A tyrosine projecting from a helix marks the binding site on the damage-inducible protein DinB from Bacillaceae, where helices and neighbouring loops offer both aromatic and polar surfaces. The binder is a helical minibinder of 75 residues.

The target sequence is: MEGVVFIFTYRNDVRKILIPYLQKLSPQQWNADAYHNTISWVIEHMAQTEDYWVFQIGLSEESRLSGSDQNPLEQYLQIRKETDQVLQSLQANDWDKLVDVPDFSDGWKPPSEPTIRWLFHHVYSHEAYHAGQIGVIAKLNGFKGPLF

The starting binder sequence is: RSFRLPESEDELEDFYAELEEVLLGDDEDTDDLIAYIDNLNSEDRDRFLRFLEIGRKSGELNEEVFHRLYGLFQH

In silico complex, binder last:
Amino acid sequence: MEGVVFIFTYRNDVRKILIPYLQKLSPQQWNADAYHNTISWVIEHMAQTEDYWVFQIGLSEESRLSGSDQNPLEQYLQIRKETDQVLQSLQANDWDKLVDVPDFSDGWKPPSEPTIRWLFHHVYSHEAYHAGQIGVIAKLNGFKGPLF
Amino acid sequence: RSFRLPESEDELEDFYAELEEVLLGDDEDTDDLIAYIDNLNSEDRDRFLRFLEIGRKSGELNEEVFHRLYGLFQH
């Protein structure tokens, strides 16, 4: 019982470092890019992916971010608050329920059985992956990346 | 096959029809669409995703087509 509550205890460690870093970036640094991916786009993408997997795929509900005038950082902050509410509402028998993952045109499939547990794992792993990309974008553009 | 983004909302109905036609068509047209999407800059990717969201909300874009394309950016 307590073990289930602790599965994603450290999910916010990446963003605890990333958010203060992003808040100090200049507008020019937000627009720094590598191969057409700006830091701004990557942050917005991270937020949109979390929204897509948790609300649109996981719960079969409307996007929480669609139609918003929020900038990428605001979206990034908002979506975790909303997905944390979902996470905290999950009961013991929810974690292993299967999620209906659509067919994607590039043929990609989840590498593991797509349970609710896998879905949240995927979201947090995807966030960490893109946090690393932001570090690379920063270095390619001559400034310091976040320190993880 | 070659593709372009709508320049105005007047072009959205035809755009959605084209996306549905391509995805229901042969694999070569689908591969061409994916290649086009992969080469979009960040501004045009945002426009593409926004157009998909508009079409889903209005009902003019099929749900399966929406997920097949929108989901490309989400994994």

All structures and outcomes here are computed, not measured, and would need testing by experiment.

At the start, the binder's fourth helix lies against that tyrosine, Tyr52, and the target loop from Pro102 to Trp108. Its third helix meets target His36, Asn37, Trp41 and Gln56. Each design is compared with the parent sequence, the best so far, and its substitutions carry forward only if it improves on that parent.

What happens when I34L and V65T are made together? Predicted affinity is about the same. In the binder's second helix, Ile34 rests against target Ser105, and leucine keeps that contact while also reaching Asp106. Binder position 65, in the fourth helix, has no lasting target contact as valine or threonine. Both substitutions roughly preserve size, which may explain the tolerance.

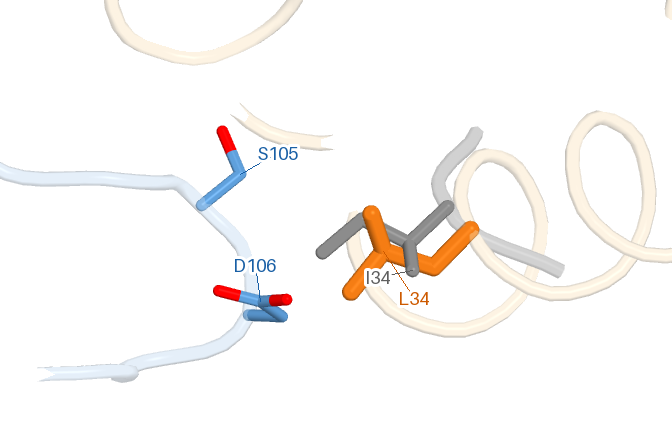
I34L is shown with the old side chain in gray, the new one in orange, and target Ser105 and Asp106 in blue. In every panel, a dashed line is a polar contact in that particular model; the text follows the consensus of the predictions, so the two can differ.

How does a design with E20R and F73L fare? It is expected to be a much weaker binder, and it cannot be placed reliably on the target. In the parent, Glu20 of the first helix has no stable target contact, while Phe73 of the fourth hydrogen-bonds through its backbone to target His45. Leucine has the same backbone groups, so that bond does not explain the loss, and either substitution could be responsible.

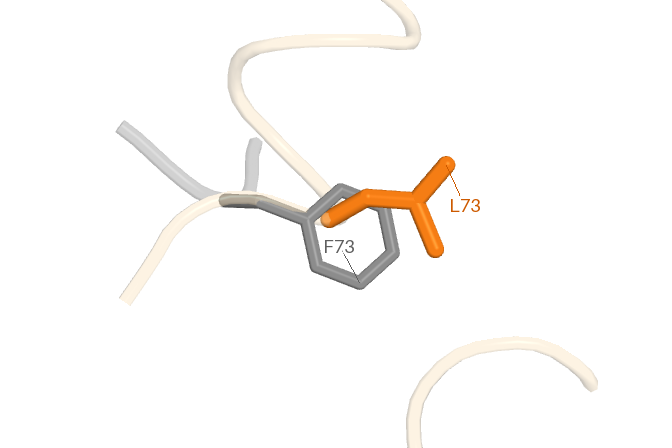
F73L is overlaid on the parent's pose, with no target residue near enough to draw.

What does G71W do in the fourth helix? Predicted affinity is far lower, and no dependable binding arrangement emerges. Binder Gly71 only grazes target Tyr52 and Phe104. Having no side chain, glycine probably lets the helix approach these rings closely, leaving no room for tryptophan.

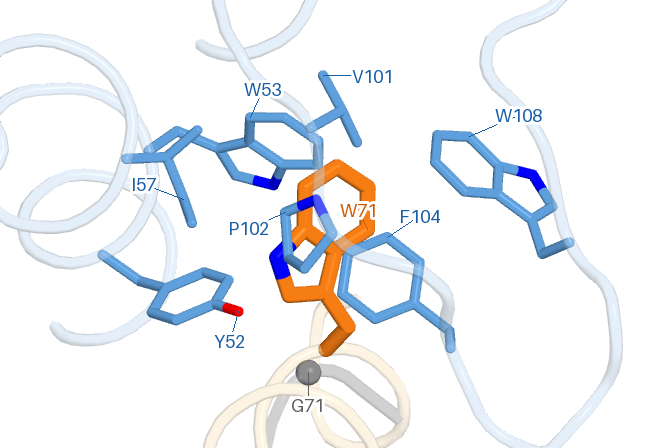
G71W is overlaid on the parent's pose among target residues including Tyr52, Trp53, Phe104 and Trp108.

What follows from pairing L72V with Q74M in the same helix? Predicted affinity is higher, and this design becomes the parent sequence. Binder Val72 lies against target Ser105 and Asp106, as leucine does. Binder Met74 gives up glutamine's hydrogen bonds to target Thr49, but keeps the packing against Thr49 and Tyr52 and the backbone bond to Trp53, and adds contact with Gln48. Nearby, binder His75 gains packing against target Asp106, while binder Arg68 loses a hydrogen bond to target Ser105. Flexible, nonpolar methionine may suit the surface beside the tyrosine, though neither substitution can be credited alone.

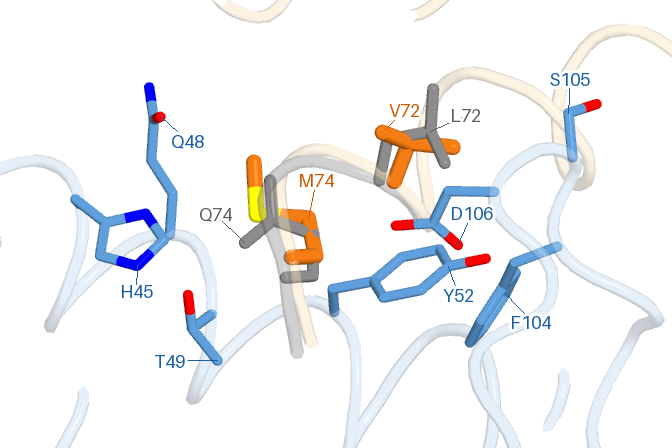
Q74M and L72V appear with target His45, Gln48, Thr49, Tyr52, Phe104, Ser105 and Asp106.

How does D46S, in the third helix, compare? The design is expected to be a stronger binder, so Ser46 is carried forward. Binder Asp46 puts a negative charge near target Glu44, whereas the small, neutral serine only brushes Trp41 and Glu44. Relief of charge repulsion is a likely contributor, and the gain comes even though binder Phe73 loses its backbone bond to target His45.

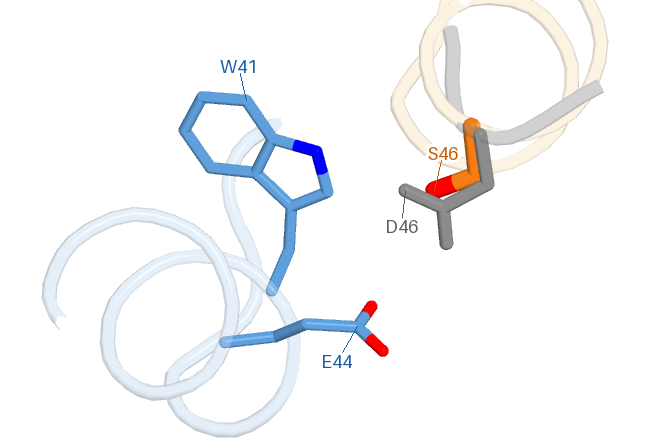
D46S is shown beside target Trp41 and Glu44.

What is the effect of R56S with H75L? Predicted affinity is lower. In the third helix, serine loses the hydrogen bond that binder Arg56 makes to target Gln56. At the binder's tip, Leu75 still sits against target Phe104 and Trp108, but lacks histidine's hydrogen bond to Asp106, and its backbone bond shifts from target His122 to His45. Binder His67 also parts from target Tyr52, and binder Met74 from target Thr49. The lost polar contacts plausibly matter, but the blame cannot be divided between the substitutions.

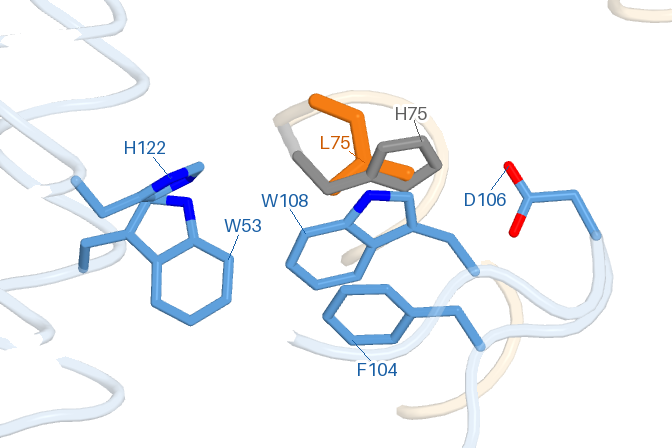
H75L is shown with target Trp53, Phe104, Asp106, Trp108 and His122.

What does T30N do in the second helix? Predicted affinity is essentially unchanged. Binder Thr30 skims target Ser105, while asparagine hydrogen-bonds to its backbone, and binder Phe73 regains its bond to target His45. A new hydrogen bond may bring little when it merely replaces one to water.

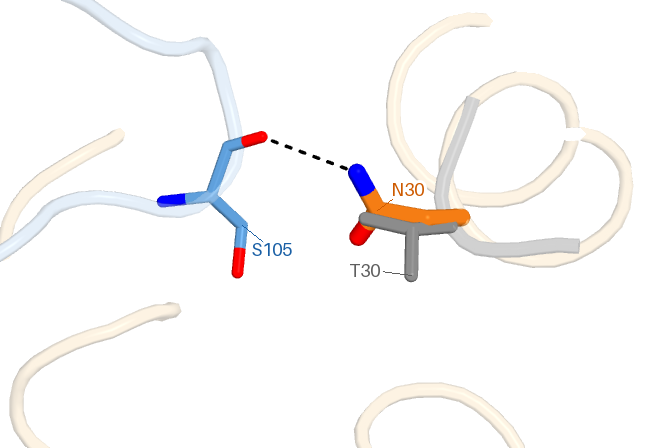
T30N is shown next to target Ser105.

How does H75Y fare at the end of the chain? A much weaker binder is expected, with no reliable placement on the target. Binder His75 nestles against target Phe104, Asp106 and Trp108, hydrogen-bonds to Asp106 and makes a backbone bond to His122. Tyrosine is also aromatic and polar, but it is longer and probably cannot reproduce that geometry.

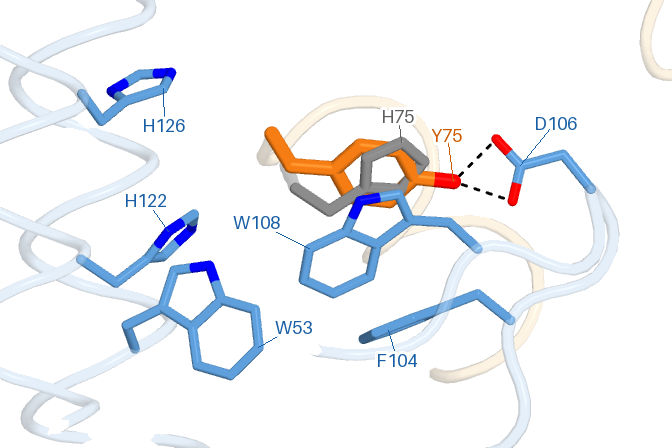
H75Y is shown among target Trp53, Phe104, Asp106, Trp108, His122 and His126.

What happens with F66A and V72L, both in the fourth helix? Predicted affinity is far lower, and the bound arrangement is uncertain. In the parent, Phe66 lightly touches target Tyr52 and Gln56, while Val72 fits against target Phe104, Ser105 and Asp106. The starting binder docks with Leu72, so suspicion leans toward the missing phenyl ring, though this pair does not isolate it.

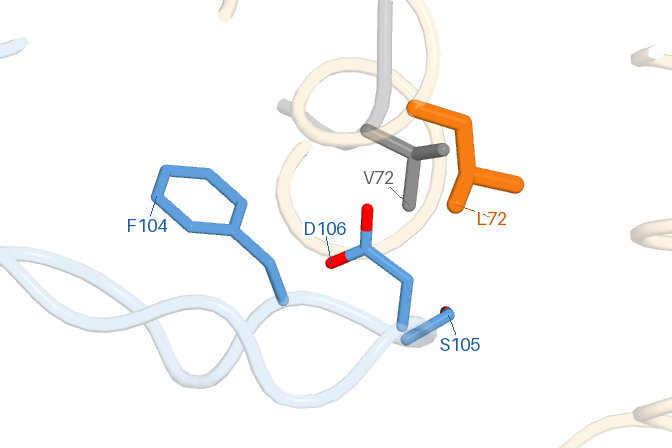
V72L is shown with target Phe104, Ser105 and Asp106.

Where does a design with R56L and R68H stand? Its predicted affinity is similar to the parent's. Binder Leu56 loses the hydrogen bond to target Gln56. In the fourth helix, His68 keeps arginine's backbone bonds to target Ser105, and adds packing against target Asp103 and a hydrogen bond to its backbone. The gain may offset the loss, or both may be minor.

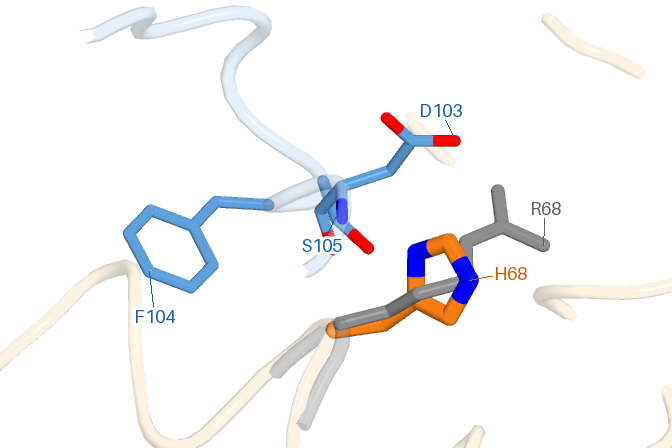
R68H is shown beside target Asp103, Phe104 and Ser105.

What comes of I34D? The design is expected to be a weaker binder. Binder Ile34 leans on target Ser105 and Asp106, whereas aspartate holds no lasting contact, and the return of binder Phe73's bond to target His45 does not compensate. Aspartate offers less nonpolar surface and may be repelled by this acidic loop.

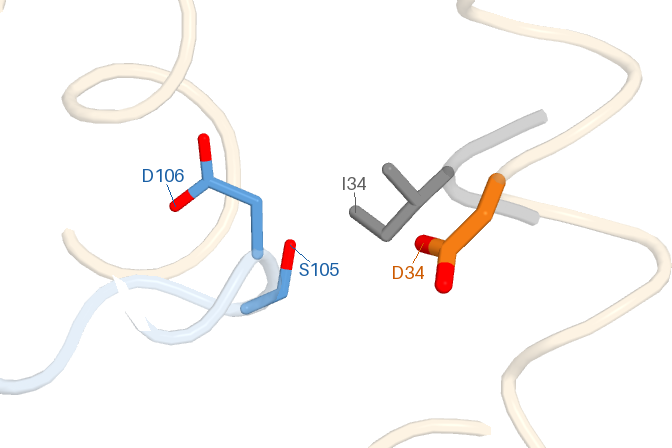
I34D is shown with target Ser105 and Asp106.

How do E53F and G71A perform together? Predicted affinity is much lower, and the model gives no trustworthy docking. In the parent, Glu53 of the third helix just reaches target Ser66, and Gly71 faces target Tyr52 and Phe104. Even a methyl group may crowd those rings, but the new phenylalanine could also be at fault.

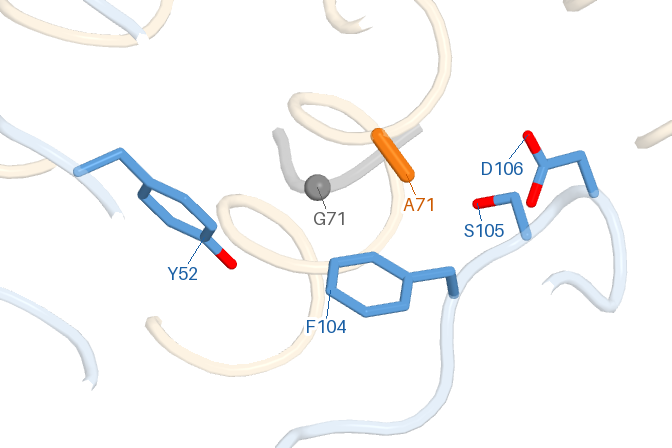
G71A is shown with target Tyr52, Phe104, Ser105 and Asp106.

What if E53F is paired with G71S? This too is expected to be a far weaker binder, again without a reliable placement. A small polar side chain facing target Tyr52 and Phe104 does not rescue the pair. Crowding fits all three replacements of binder Gly71, although the shared E53F leaves the case against alanine and serine unproven.

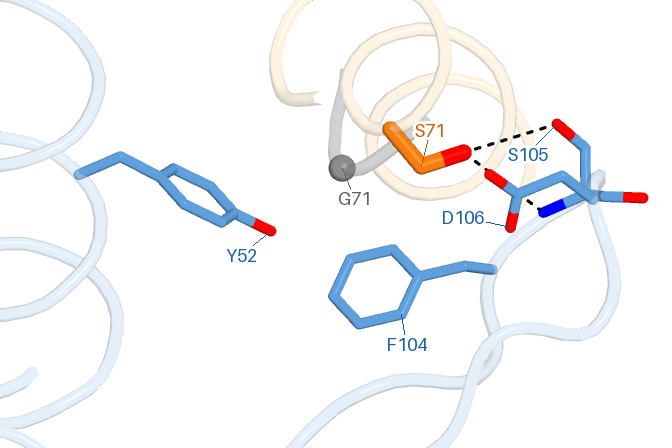
G71S is shown with target Tyr52, Phe104, Ser105 and Asp106.

What does L49I do in the third helix? Predicted affinity is higher, and Ile49 joins the parent sequence. Either side chain makes only glancing contact with target Gln48, so direct contact does not explain the gain. Elsewhere, binder Ser46 gains a hydrogen bond to target Trp41 and binder Arg68 recovers one to target Ser105, while binder His75 loses its packing against target Asp106. Isoleucine branches closer to the backbone and may subtly adjust how the helices sit.

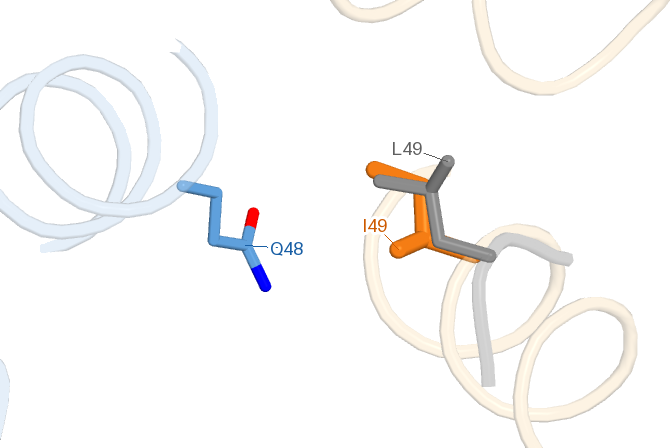
L49I is shown near target Gln48.

How does V72I compare? A much weaker binder is expected. Binder Ile72 keeps contact with target Ser105 and Asp106 but loses valine's contact with Phe104, and binder Arg68 loses a backbone bond to Ser105. A new bond from binder Ser42 to the backbone of target His36 does not make up for this. The fit appears tight enough for one extra carbon to disturb it.

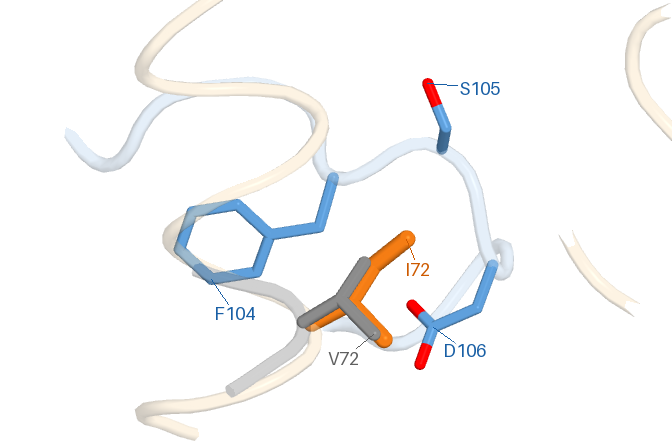
V72I is shown against target Phe104, Ser105 and Asp106.

What is the effect of E53N? Predicted affinity stays about level. Binder Glu53 brushes target Gln48 and Ser66, and asparagine brushes only Ser66. The negative charge seems dispensable at this edge of the interface.

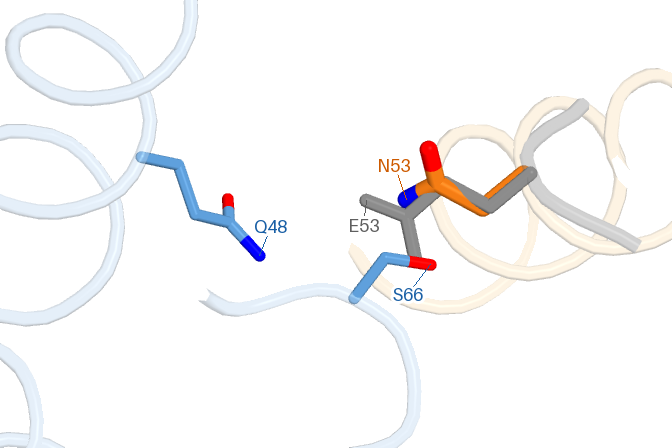
E53N is shown with target Gln48 and Ser66.

How does a design with F66V fare? Its predicted affinity is far lower. Valine loses binder Phe66's faint contacts with target Tyr52 and Gln56. Binder His67 also loses its hydrogen bond and packing with Tyr52, and binder Ser46 its bond to target Trp41, although new bonds form to target His36 and Thr49. The large ring probably acts as a support that positions its neighbours.

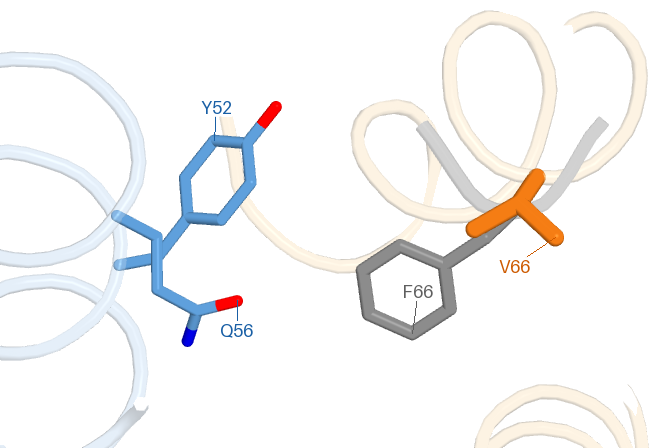
F66V is shown beside target Tyr52 and Gln56.

What results from R56Q with V72Q? The design is expected to be a weaker binder. Glutamine at binder position 56 preserves the hydrogen bond to target Gln56, but binder Gln72 touches only target Asp106, giving up Phe104 and Ser105. Binder Ile34 and Arg68 also lose some contact with that loop. A long polar side chain seems a poor substitute for valine, though its effect is not isolated.

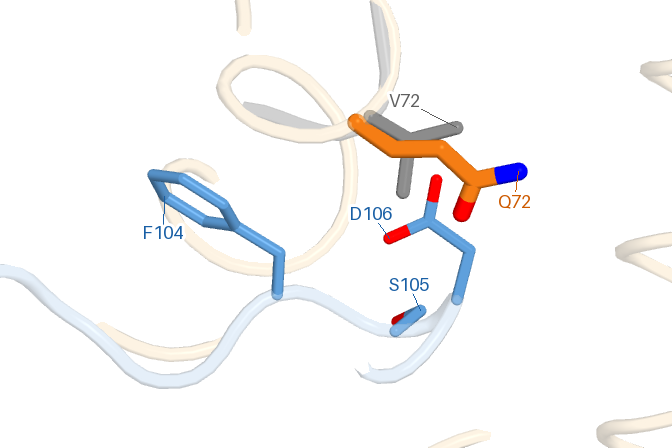
V72Q is shown with target Phe104, Ser105 and Asp106.

What does S46N do? Predicted affinity is lower. Binder Asn46 hydrogen-bonds to target Trp41 just as serine does. Binder Ser42 gains a bond to target His36, while binder Arg68 loses one to target Ser105, so the contacts give no clear explanation. Since both aspartate and neutral asparagine trail serine, small size may matter here as well as charge.

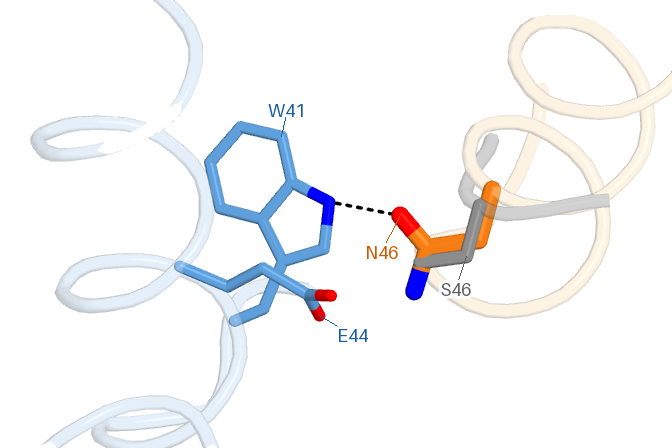
S46N is shown beside target Trp41 and Glu44.

The best design overall carries D46S, L49I, L72V and Q74M. Its predicted affinity is far higher than the starting binder's, and its interface is modelled with confidence.

Its sequence is: RSFRLPESEDELEDFYAELEEVLLGDDEDTDDLIAYIDNLNSEDRSRFIRFLEIGRKSGELNEEVFHRLYGVFMH

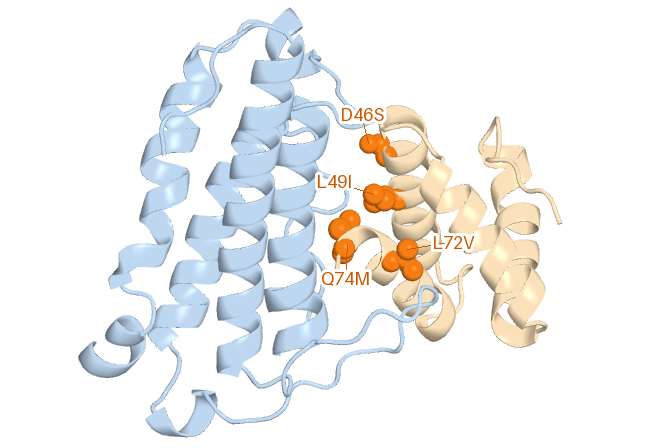
The whole final complex shows the target in pale blue and the binder in pale orange, with side chains that differ from the start as orange spheres.

Against this target, the predictions favor a fourth helix fitted closely to target Tyr52 and the Phe104 to Asp106 loop. On the binder, that means glycine at 71, compact valine at 72 paired with methionine at 74, a supporting phenylalanine at 66, and histidine at 75 for both ring packing and hydrogen bonding. Binder His67 and Tyr70 flank the target tyrosine, and position 68 holds target Ser105 through its backbone.

Elsewhere on the binder, the predictions favor a small neutral serine at 46, isoleucine at 49 and a nonpolar side chain at 34, with Arg45 bonding to target His36 and Asn37. Binder positions 30, 53 and 65 tolerate modest polar substitutions. The changes to avoid are added bulk at 71, 72 or 75, loss of the ring at 66, and negative charge facing target Glu44 or Asp106.